The target is a bacterial DUF503 domain-containing protein: MKSRTKIGLLRVYFHIDEAQSLKQKRQVMRSIKDRLSNQFNVAVAEIGSNDLWQAGELAVVTVANEHQFVDSMLQKINNFFEEELPIRVIEGRIEIF

The starting binder is a nanobody, numbered sequentially along its chain: QVQLVESGGGLVQAEGSLRLSCLVSGDNVTLDRPGWYRQAPGKQREFVARINSRGVKWYADSVRGRFTISKDNSKKTLYLQMGSLQPEDTAVYYCRLTKKDDYWGQGTQVTVSS

Predicted complex (target, then binder):
């Protein structure tokens, strides 16, 4: 019997145009991670650009029992990054395992 | 009603290139977050690329760096420039528009021979 586990990974590179310090960036990143975790059933981690105060990189992971459910969730998270967060998305990458 | 028509598929050798087009027609239609999916025989349909109204692009990791999505709002046309094609890219490619209703084209076959 094949596993009914599908894992979605979204990796997003974005700019935080209003950030003027690493402190301001950390506040924005914390807020983004909290909002994602409150809105979606996901795990979120910072994956790069730690030294840059106007850039951020996040990995977002979710799981479901069917590919179409994972794809739907990742598209909703995509929309959330583009429309609800105080950032400018530069690039996004999607994988479903 | 909305209609999506893909074109530009065909047979191509590995490392080759193709450009797919998707013409969108219908009343009150706009190219808001259009995208491409593909389906290989015996596999689930998978996401390839998406572009939003501001031109921000999203890619499946398997095609990132090789494929480029773009659109022309005045021609209501979505494009997929496919480079460095490999046999694993063989699939029927579909364009998709997900406004209030979920619209799909009928697909165009891309076959990459080794």

All structures and binding effects described here are predicted by computation, and none has been measured.

Does p.Val56Ser, in the binder's CDR2 loop, strengthen binding to the target? Yes, it is predicted to. Valine rests against the target's Val89, and serine keeps that contact while adding a hydrogen bond to the target's Glu82. Nearby, binder Asn52 gains a hydrogen bond to target Asn78, while binder Arg50 loses its salt bridge to Glu82 and binder Trp58 stops leaning on that residue. A small hydroxyl side chain seems to suit this spot between an acid and a hydrophobic group. This becomes the working design.

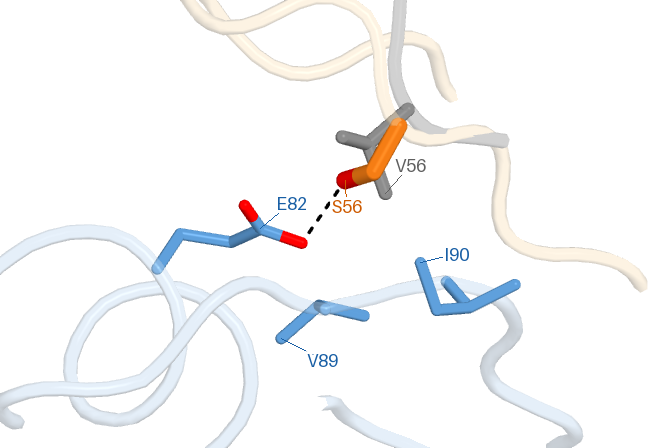
The p.Val56Ser change beside target Glu82, Val89 and Ile90, with the old side chain gray, the new one orange and target residues blue. Each close-up shows one of several predicted models, with close polar atoms joined by dashes; the description keeps to bonds found in a majority of the models.

Can you tell whether p.Trp58Phe, also in CDR2, affects binding? It seems to: predicted binding weakens sharply, and the binder can no longer be placed reliably. Tryptophan lies against the target's Leu10, Val12, Val89, Gly92 and Ile94 on the strands and Asn78 and Phe81 on a helix, and it hydrogen-bonds to Glu82. Phenylalanine is smaller and has no ring NH, so it probably loses both fit and that bond. Trp58 stays.

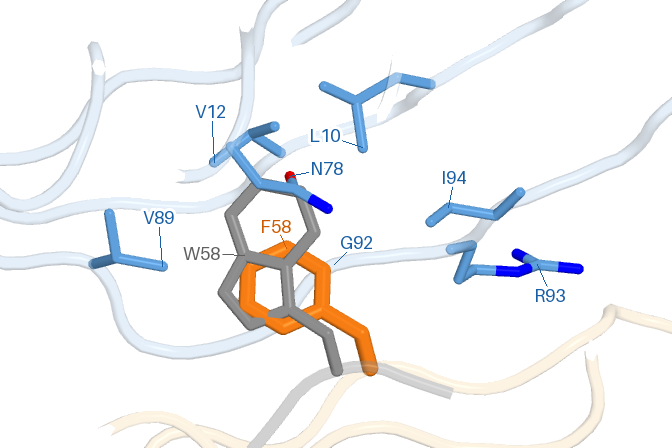
The p.Trp58Phe change among target Leu10, Val12, Asn78, Val89 and Ile94.

Would you expect p.Arg33Ser in CDR1, together with p.Ser56Ile, to destabilise the complex? Yes, the modelled complex is greatly destabilised, with no dependable binding position. Binder Arg33 had a hydrogen bond to target Asn79 and a salt bridge to target Glu83, which serine is probably too short to reach. Isoleucine cannot make Ser56's hydrogen bond to target Glu82. Either change could be responsible, and neither is kept.

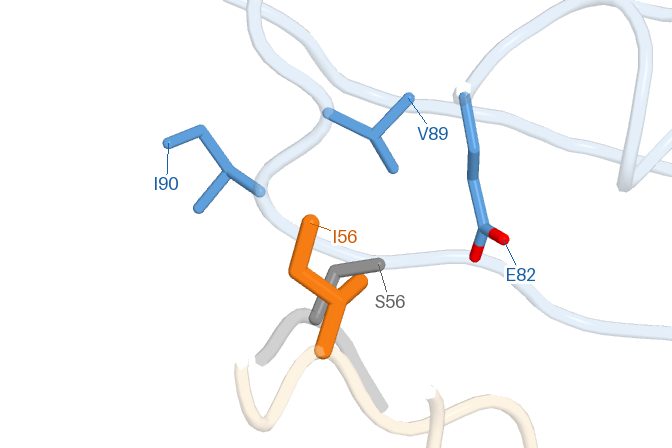
The p.Ser56Ile change near target Glu82, Val89 and Ile90.

Does p.Asp32Asn in CDR1, paired with p.Ser56Val, strengthen binding? No, predicted binding gets much weaker, and the docking becomes uncertain. Binder Asp32 had no steady contact with the target, and valine gives up the hydrogen bond to target Glu82. Yet the starting design bound in the model with Val56, so the contacts do not account for so large a drop. Both changes are discarded.

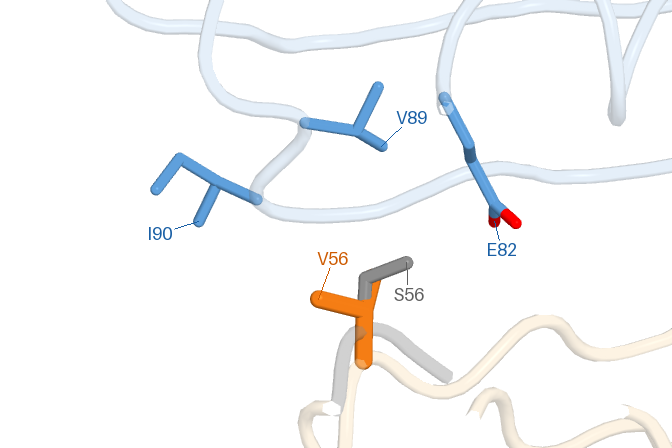
The p.Ser56Val change near target Glu82, Val89 and Ile90.

Does p.Arg33Ile on its own affect binding? It seems to: computed binding weakens greatly, leaving no trustworthy arrangement of the pair. Isoleucine cannot reproduce arginine's bonds to the target's Asn79 and Glu83. It also brings a branched, oily group to a polar site and may constrain the loop, so the trouble could lie in what is added rather than what is removed. The change is dropped.

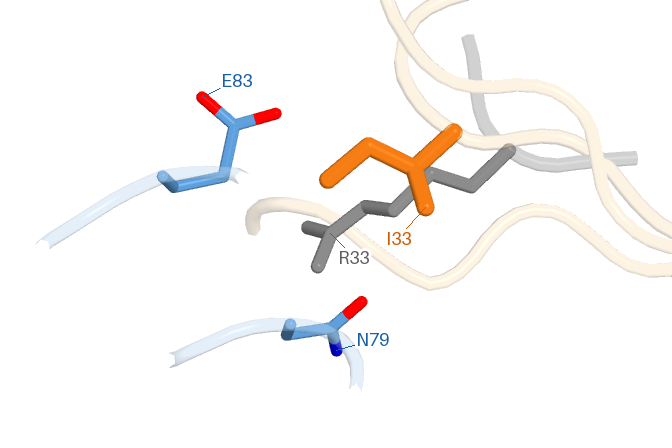
The p.Arg33Ile change near target Asn79 and Glu83.

Would you expect p.Trp58Gln to destabilise the complex? Yes, the prediction is far worse, and the binder finds no clear seat. Glutamine can donate a hydrogen bond, as tryptophan does to target Glu82, but it has no broad ring to cover the target's Leu10, Val12, Val89 and Ile94. A donor alone appears insufficient here, and Trp58 remains.

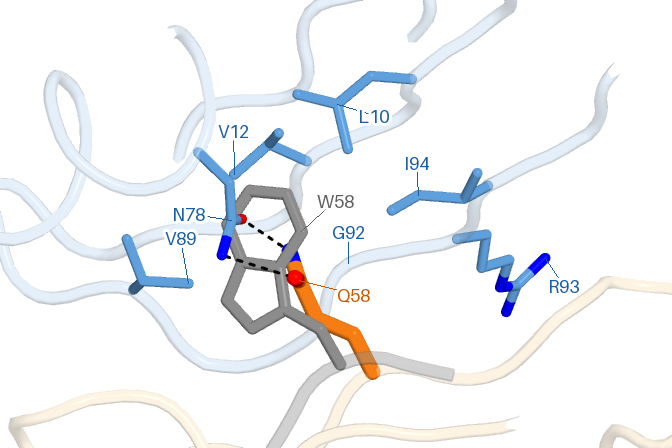
The p.Trp58Gln change among target Leu10, Val12, Asn78, Val89 and Ile94.

Do p.Asn52Asp and p.Ser56Asn, both in CDR2, strengthen binding? No, binding is predicted to be much weaker, without a reliable docked structure. Binder Asn52 hydrogen-bonds to the target's Asn78 and Glu82, and aspartate would put a negative charge beside that glutamate. Asparagine at binder position 56 may crowd the same area. This design cannot separate the two effects, and it is set aside.

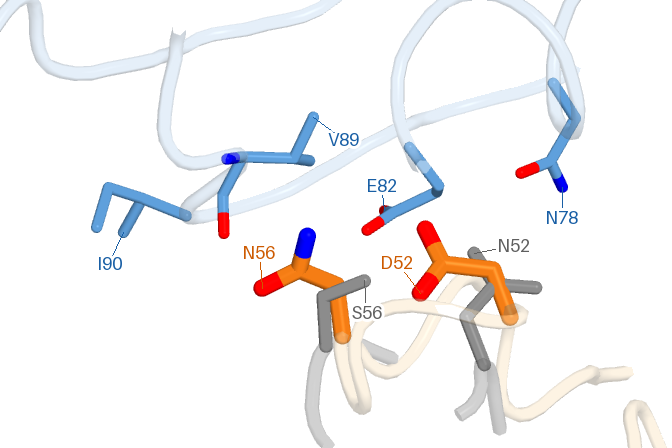
The p.Asn52Asp and p.Ser56Asn changes, laid onto the earlier design's pose, near target Asn78, Glu82 and Val89.

Can you tell whether p.Ser56Lys with p.Lys57Ser affects binding? It appears to: predicted binding falls steeply, and the binder's placement is unresolved. Lysine might seem a natural partner for target Glu82, but it may be too long for serine's place beside target Val89. Binder Lys57 only grazed the target's Glu91 and Gly92. The blame cannot be divided, and the working design stands.

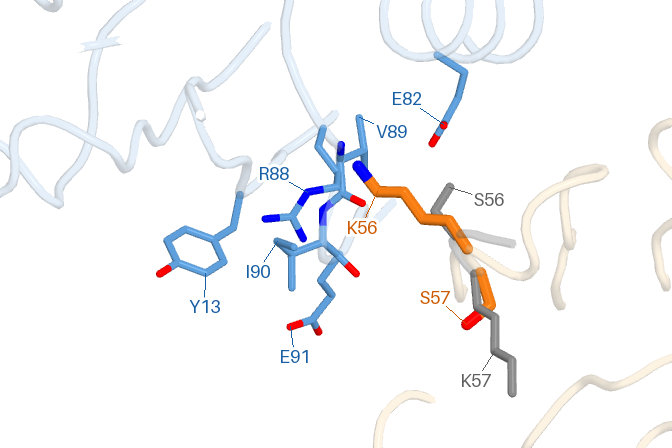
The p.Ser56Lys and p.Lys57Ser changes, laid onto the earlier design's pose, near target Glu82, Val89 and Glu91.

Would you expect p.Asn28Gly and p.Arg33Gly, both in CDR1, to destabilise the complex? No, the modelled complex is stabilised. Binder position 28 has no steady target contact before or after. Gly33 gives up arginine's bonds to target Asn79 and Glu83, and binder Arg50 loses a hydrogen bond to target Asn78, but Lys99 in the binder's CDR3 now forms a salt bridge with Glu83. Arg33's contacts are thus dispensable in this setting. The glycines may let the loops settle differently, though neither can be credited alone. Both enter the working design.

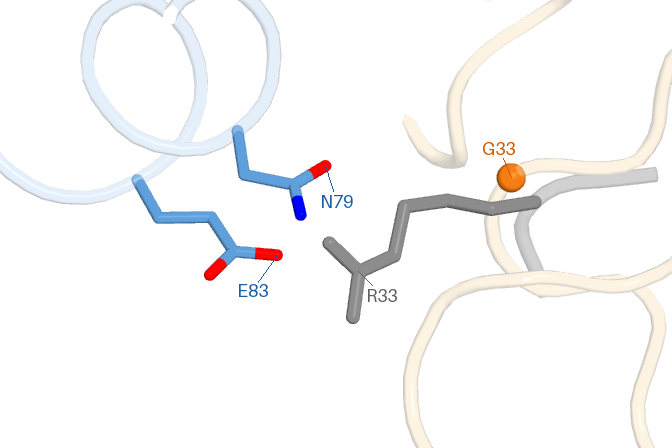
The p.Arg33Gly change near target Asn79 and Glu83.

Does p.Gly33Arg, combined with p.Ser56Thr, strengthen binding? No, computed binding gets far weaker, with no convincing fit. Gly33 makes no steady contact, and a restored arginine might compete with binder Lys99 for target Glu83. Threonine keeps a hydroxyl for target Glu82, but its extra methyl could misalign it. Earlier designs tolerated both Arg33 and a branched residue at 56, so the cause is unclear. Neither change is kept.

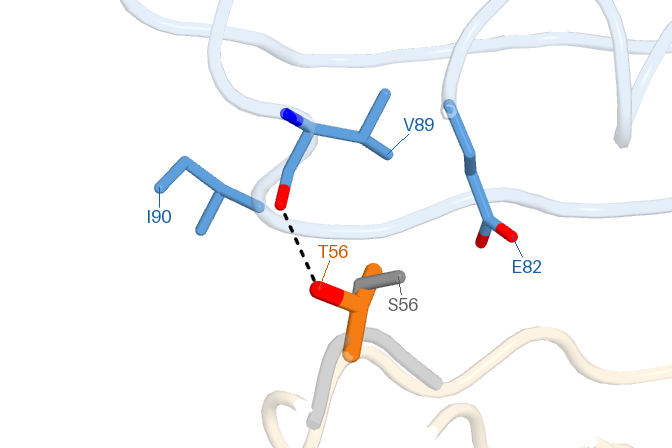
The p.Ser56Thr change near target Glu82, Val89 and Ile90.

What about p.Trp58Tyr with p.Lys99Tyr: do they affect binding? They seem to: predicted binding weakens drastically, and no docking can be trusted. Tyrosine at binder position 58 offers a ring and a donor, but in a different shape from the tryptophan spanning target Val12, Phe81 and Val89. Tyrosine at 99 removes the charge that paired with target Glu83. Either loss could matter, and both changes are rejected.

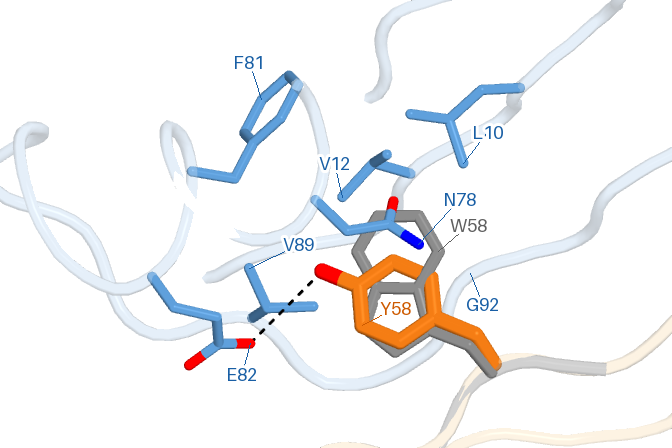
The p.Trp58Tyr change among target Leu10, Val12, Phe81, Glu82 and Val89.

Would you expect p.Arg50Gln and p.Lys57Asn, both in CDR2, to destabilise the complex? Yes, severely: the prediction no longer settles on a binding mode. Binder Arg50 hydrogen-bonds to target Gln75, including its backbone, and to Asn79, while lying against Asn78. The shorter glutamine probably cannot span that stretch of helix. Binder Lys57 bonds to target Gly92 through its backbone, which asparagine could also do, so suspicion leans toward position 50 without proof. The working design is unchanged.

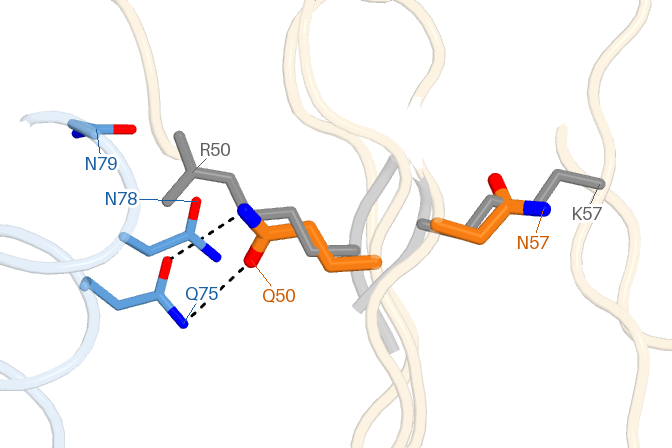
The p.Arg50Gln and p.Lys57Asn changes, with target Gln75, Asn78 and Asn79.

Does p.Ser53Ala in CDR2 strengthen binding? Yes, predicted binding improves. Neither serine nor alanine touches the target steadily, so the contacts offer no explanation. An effect on the loop's shape is possible, since the binder's neighbouring Asn52 and Arg54 both engage the target. Ala53 joins the working design.

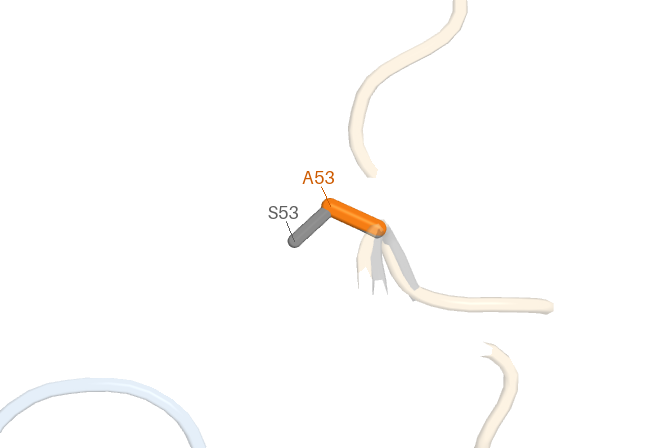
The p.Ser53Ala change, with no target residue close enough to be drawn.

Can you tell whether p.Lys57Arg, with p.Thr98Glu in CDR3, affects binding? It seems to: modelled binding improves. Arginine keeps lysine's charge and its backbone hydrogen bond to target Gly92. The longer Glu98 rests against target Gln75, whereas threonine made no steady contact, and binder Arg54 gains a hydrogen bond to the backbone of target Ile87. These additions may explain the gain, which belongs to the pair. Both changes are carried forward.

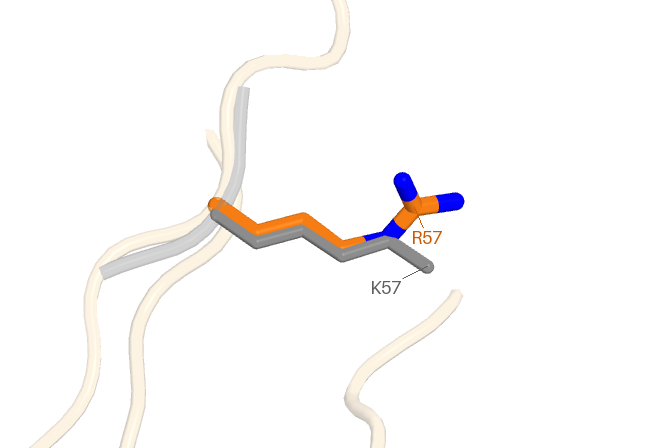
The p.Lys57Arg change, with no target residue close enough to be drawn.

Would you expect p.Tyr59Val in CDR2, together with p.Glu98Lys, to destabilise the complex? Yes, the computed complex is less stable. Valine preserves tyrosine's backbone hydrogen bonds to the target's Gly92 and Ile94, but Lys98 loses the contact with target Gln75. Binder Arg54 also lets go of the backbone of target Glu82 and Ile87, and binder Arg96 loses its salt bridge to target Asp71. These scattered losses suggest a shift in fit that either change could cause. Neither is adopted.

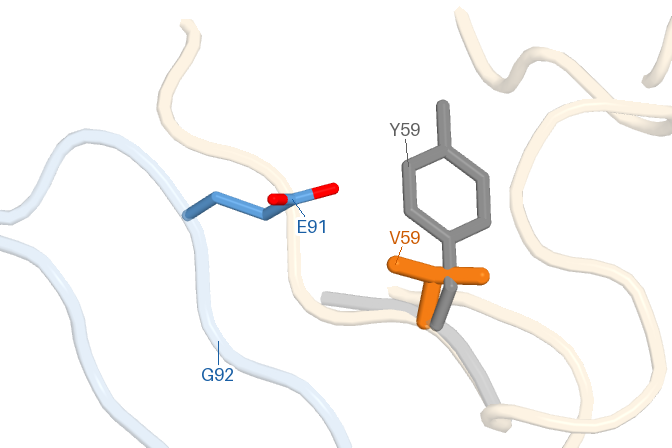
The p.Tyr59Val change near target Glu91 and Gly92.

Does p.Asn52Gly strengthen binding? No, predicted binding stays about the same. Glycine loses the hydrogen bonds to target Asn78 and Glu82 and only brushes the latter. In exchange, binder Ala53 meets target Glu83, Arg54 leans on Glu82, and the backbone of Gly55 hydrogen-bonds to Glu82. Binder Asp32 is also relieved of its like-charge approach to Glu83, while Arg96 loses its salt bridge to target Asp71. Gains and losses seem to cancel, and Asn52 stays.

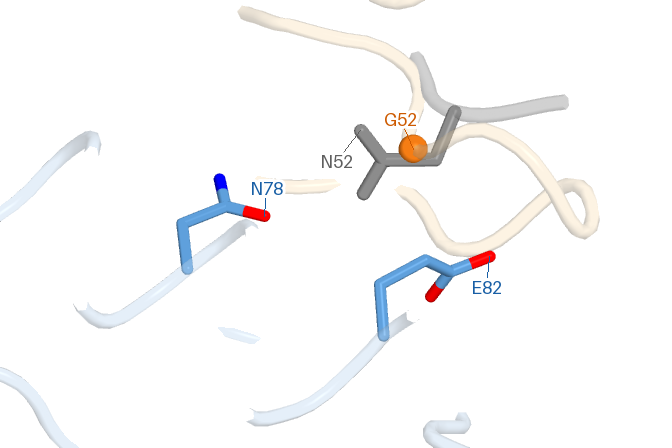
The p.Asn52Gly change near target Asn78 and Glu82.

Does p.Ser56Asn by itself affect binding? It appears to: predicted binding weakens greatly, and the binder has no well-defined position. Asparagine can donate hydrogen bonds, but its larger amide probably fits poorly where serine sits between target Glu82 and Val89. This change might therefore have been enough to spoil its earlier pairing with p.Asn52Asp. Ser56 is retained.

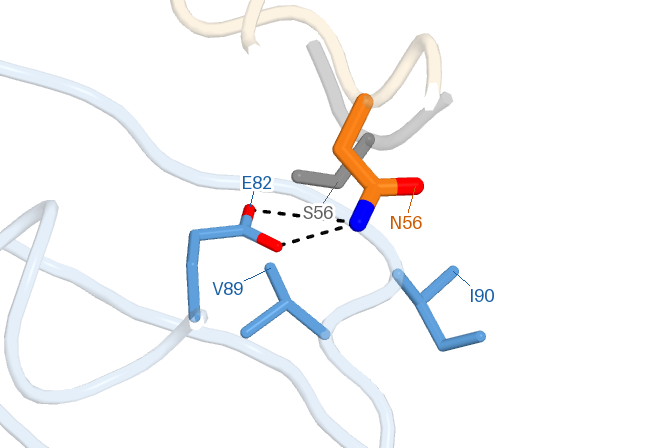
The p.Ser56Asn change near target Glu82, Val89 and Ile90.

Would you expect p.Arg50Lys with p.Ser56Tyr to destabilise the complex? Yes, the modelled complex is far less stable, and its geometry is uncertain. Lysine keeps the charge but lacks the forked tip with which arginine can bond to both target Gln75 and Asn79. Tyrosine puts a bulky ring into serine's place by target Glu82 and Val89. Either could be at fault, and both are left out.

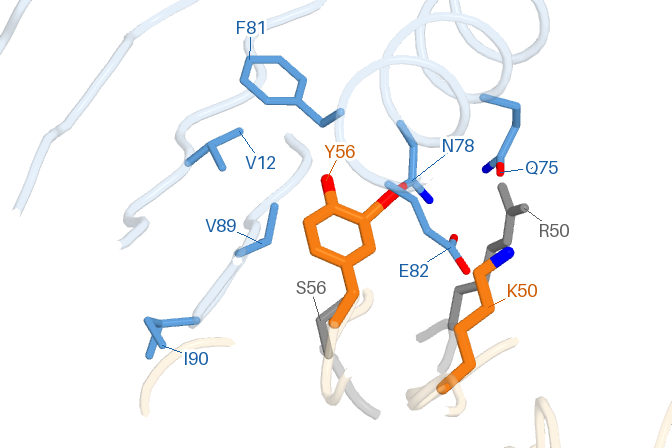
The p.Arg50Lys and p.Ser56Tyr changes near target Gln75, Asn78, Glu82 and Val89.

The best design overall carries p.Asn28Gly, p.Arg33Gly, p.Ser53Ala, p.Val56Ser, p.Lys57Arg and p.Thr98Glu. It is predicted to bind far better than the starting design, with a confidently modelled interface.

Its sequence is: QVQLVESGGGLVQAEGSLRLSCLVSGDGVTLDGPGWYRQAPGKQREFVARINARGSRWYADSVRGRFTISKDNSKKTLYLQMGSLQPEDTAVYYCRLEKKDDYWGQGTQVTVSS

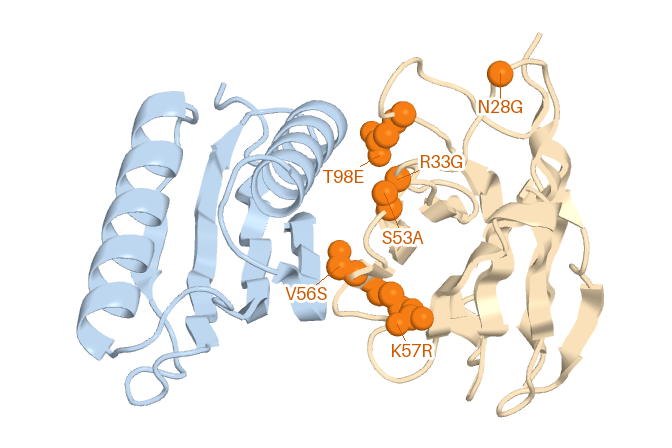
The whole final complex, with the target pale blue, the binder pale orange and side chains that differ from the start as orange spheres.

The predictions favor a binder that grips this target's helix and neighbouring strands mainly through CDR2. They favor tryptophan at binder position 58, covering the hydrophobic patch around target Val12, Phe81 and Val89 while bonding to Glu82, and a small serine at 56 that also reaches Glu82. Binder Arg50 suits the target's Gln75 and Asn79, although it was only replaced alongside other changes. The backbones of binder residues 57, 59 and 61 pair with the target strand at Gly92 and Ile94.

Around this core, the favored design matches charges: binder Asp61 with target Arg11, Arg64 with Glu91, Arg96 with Asp71 and Lys99 with Glu83, though none was tested alone. It also has alanine at 53, glycines at 28 and 33 as a pair, and Arg57 together with Glu98, while position 52 accepts asparagine or glycine. The predictions argue against replacing Trp58, putting anything larger than serine at 56, or placing isoleucine at 33, and less certainly against an acid at 52 facing the target's Glu82.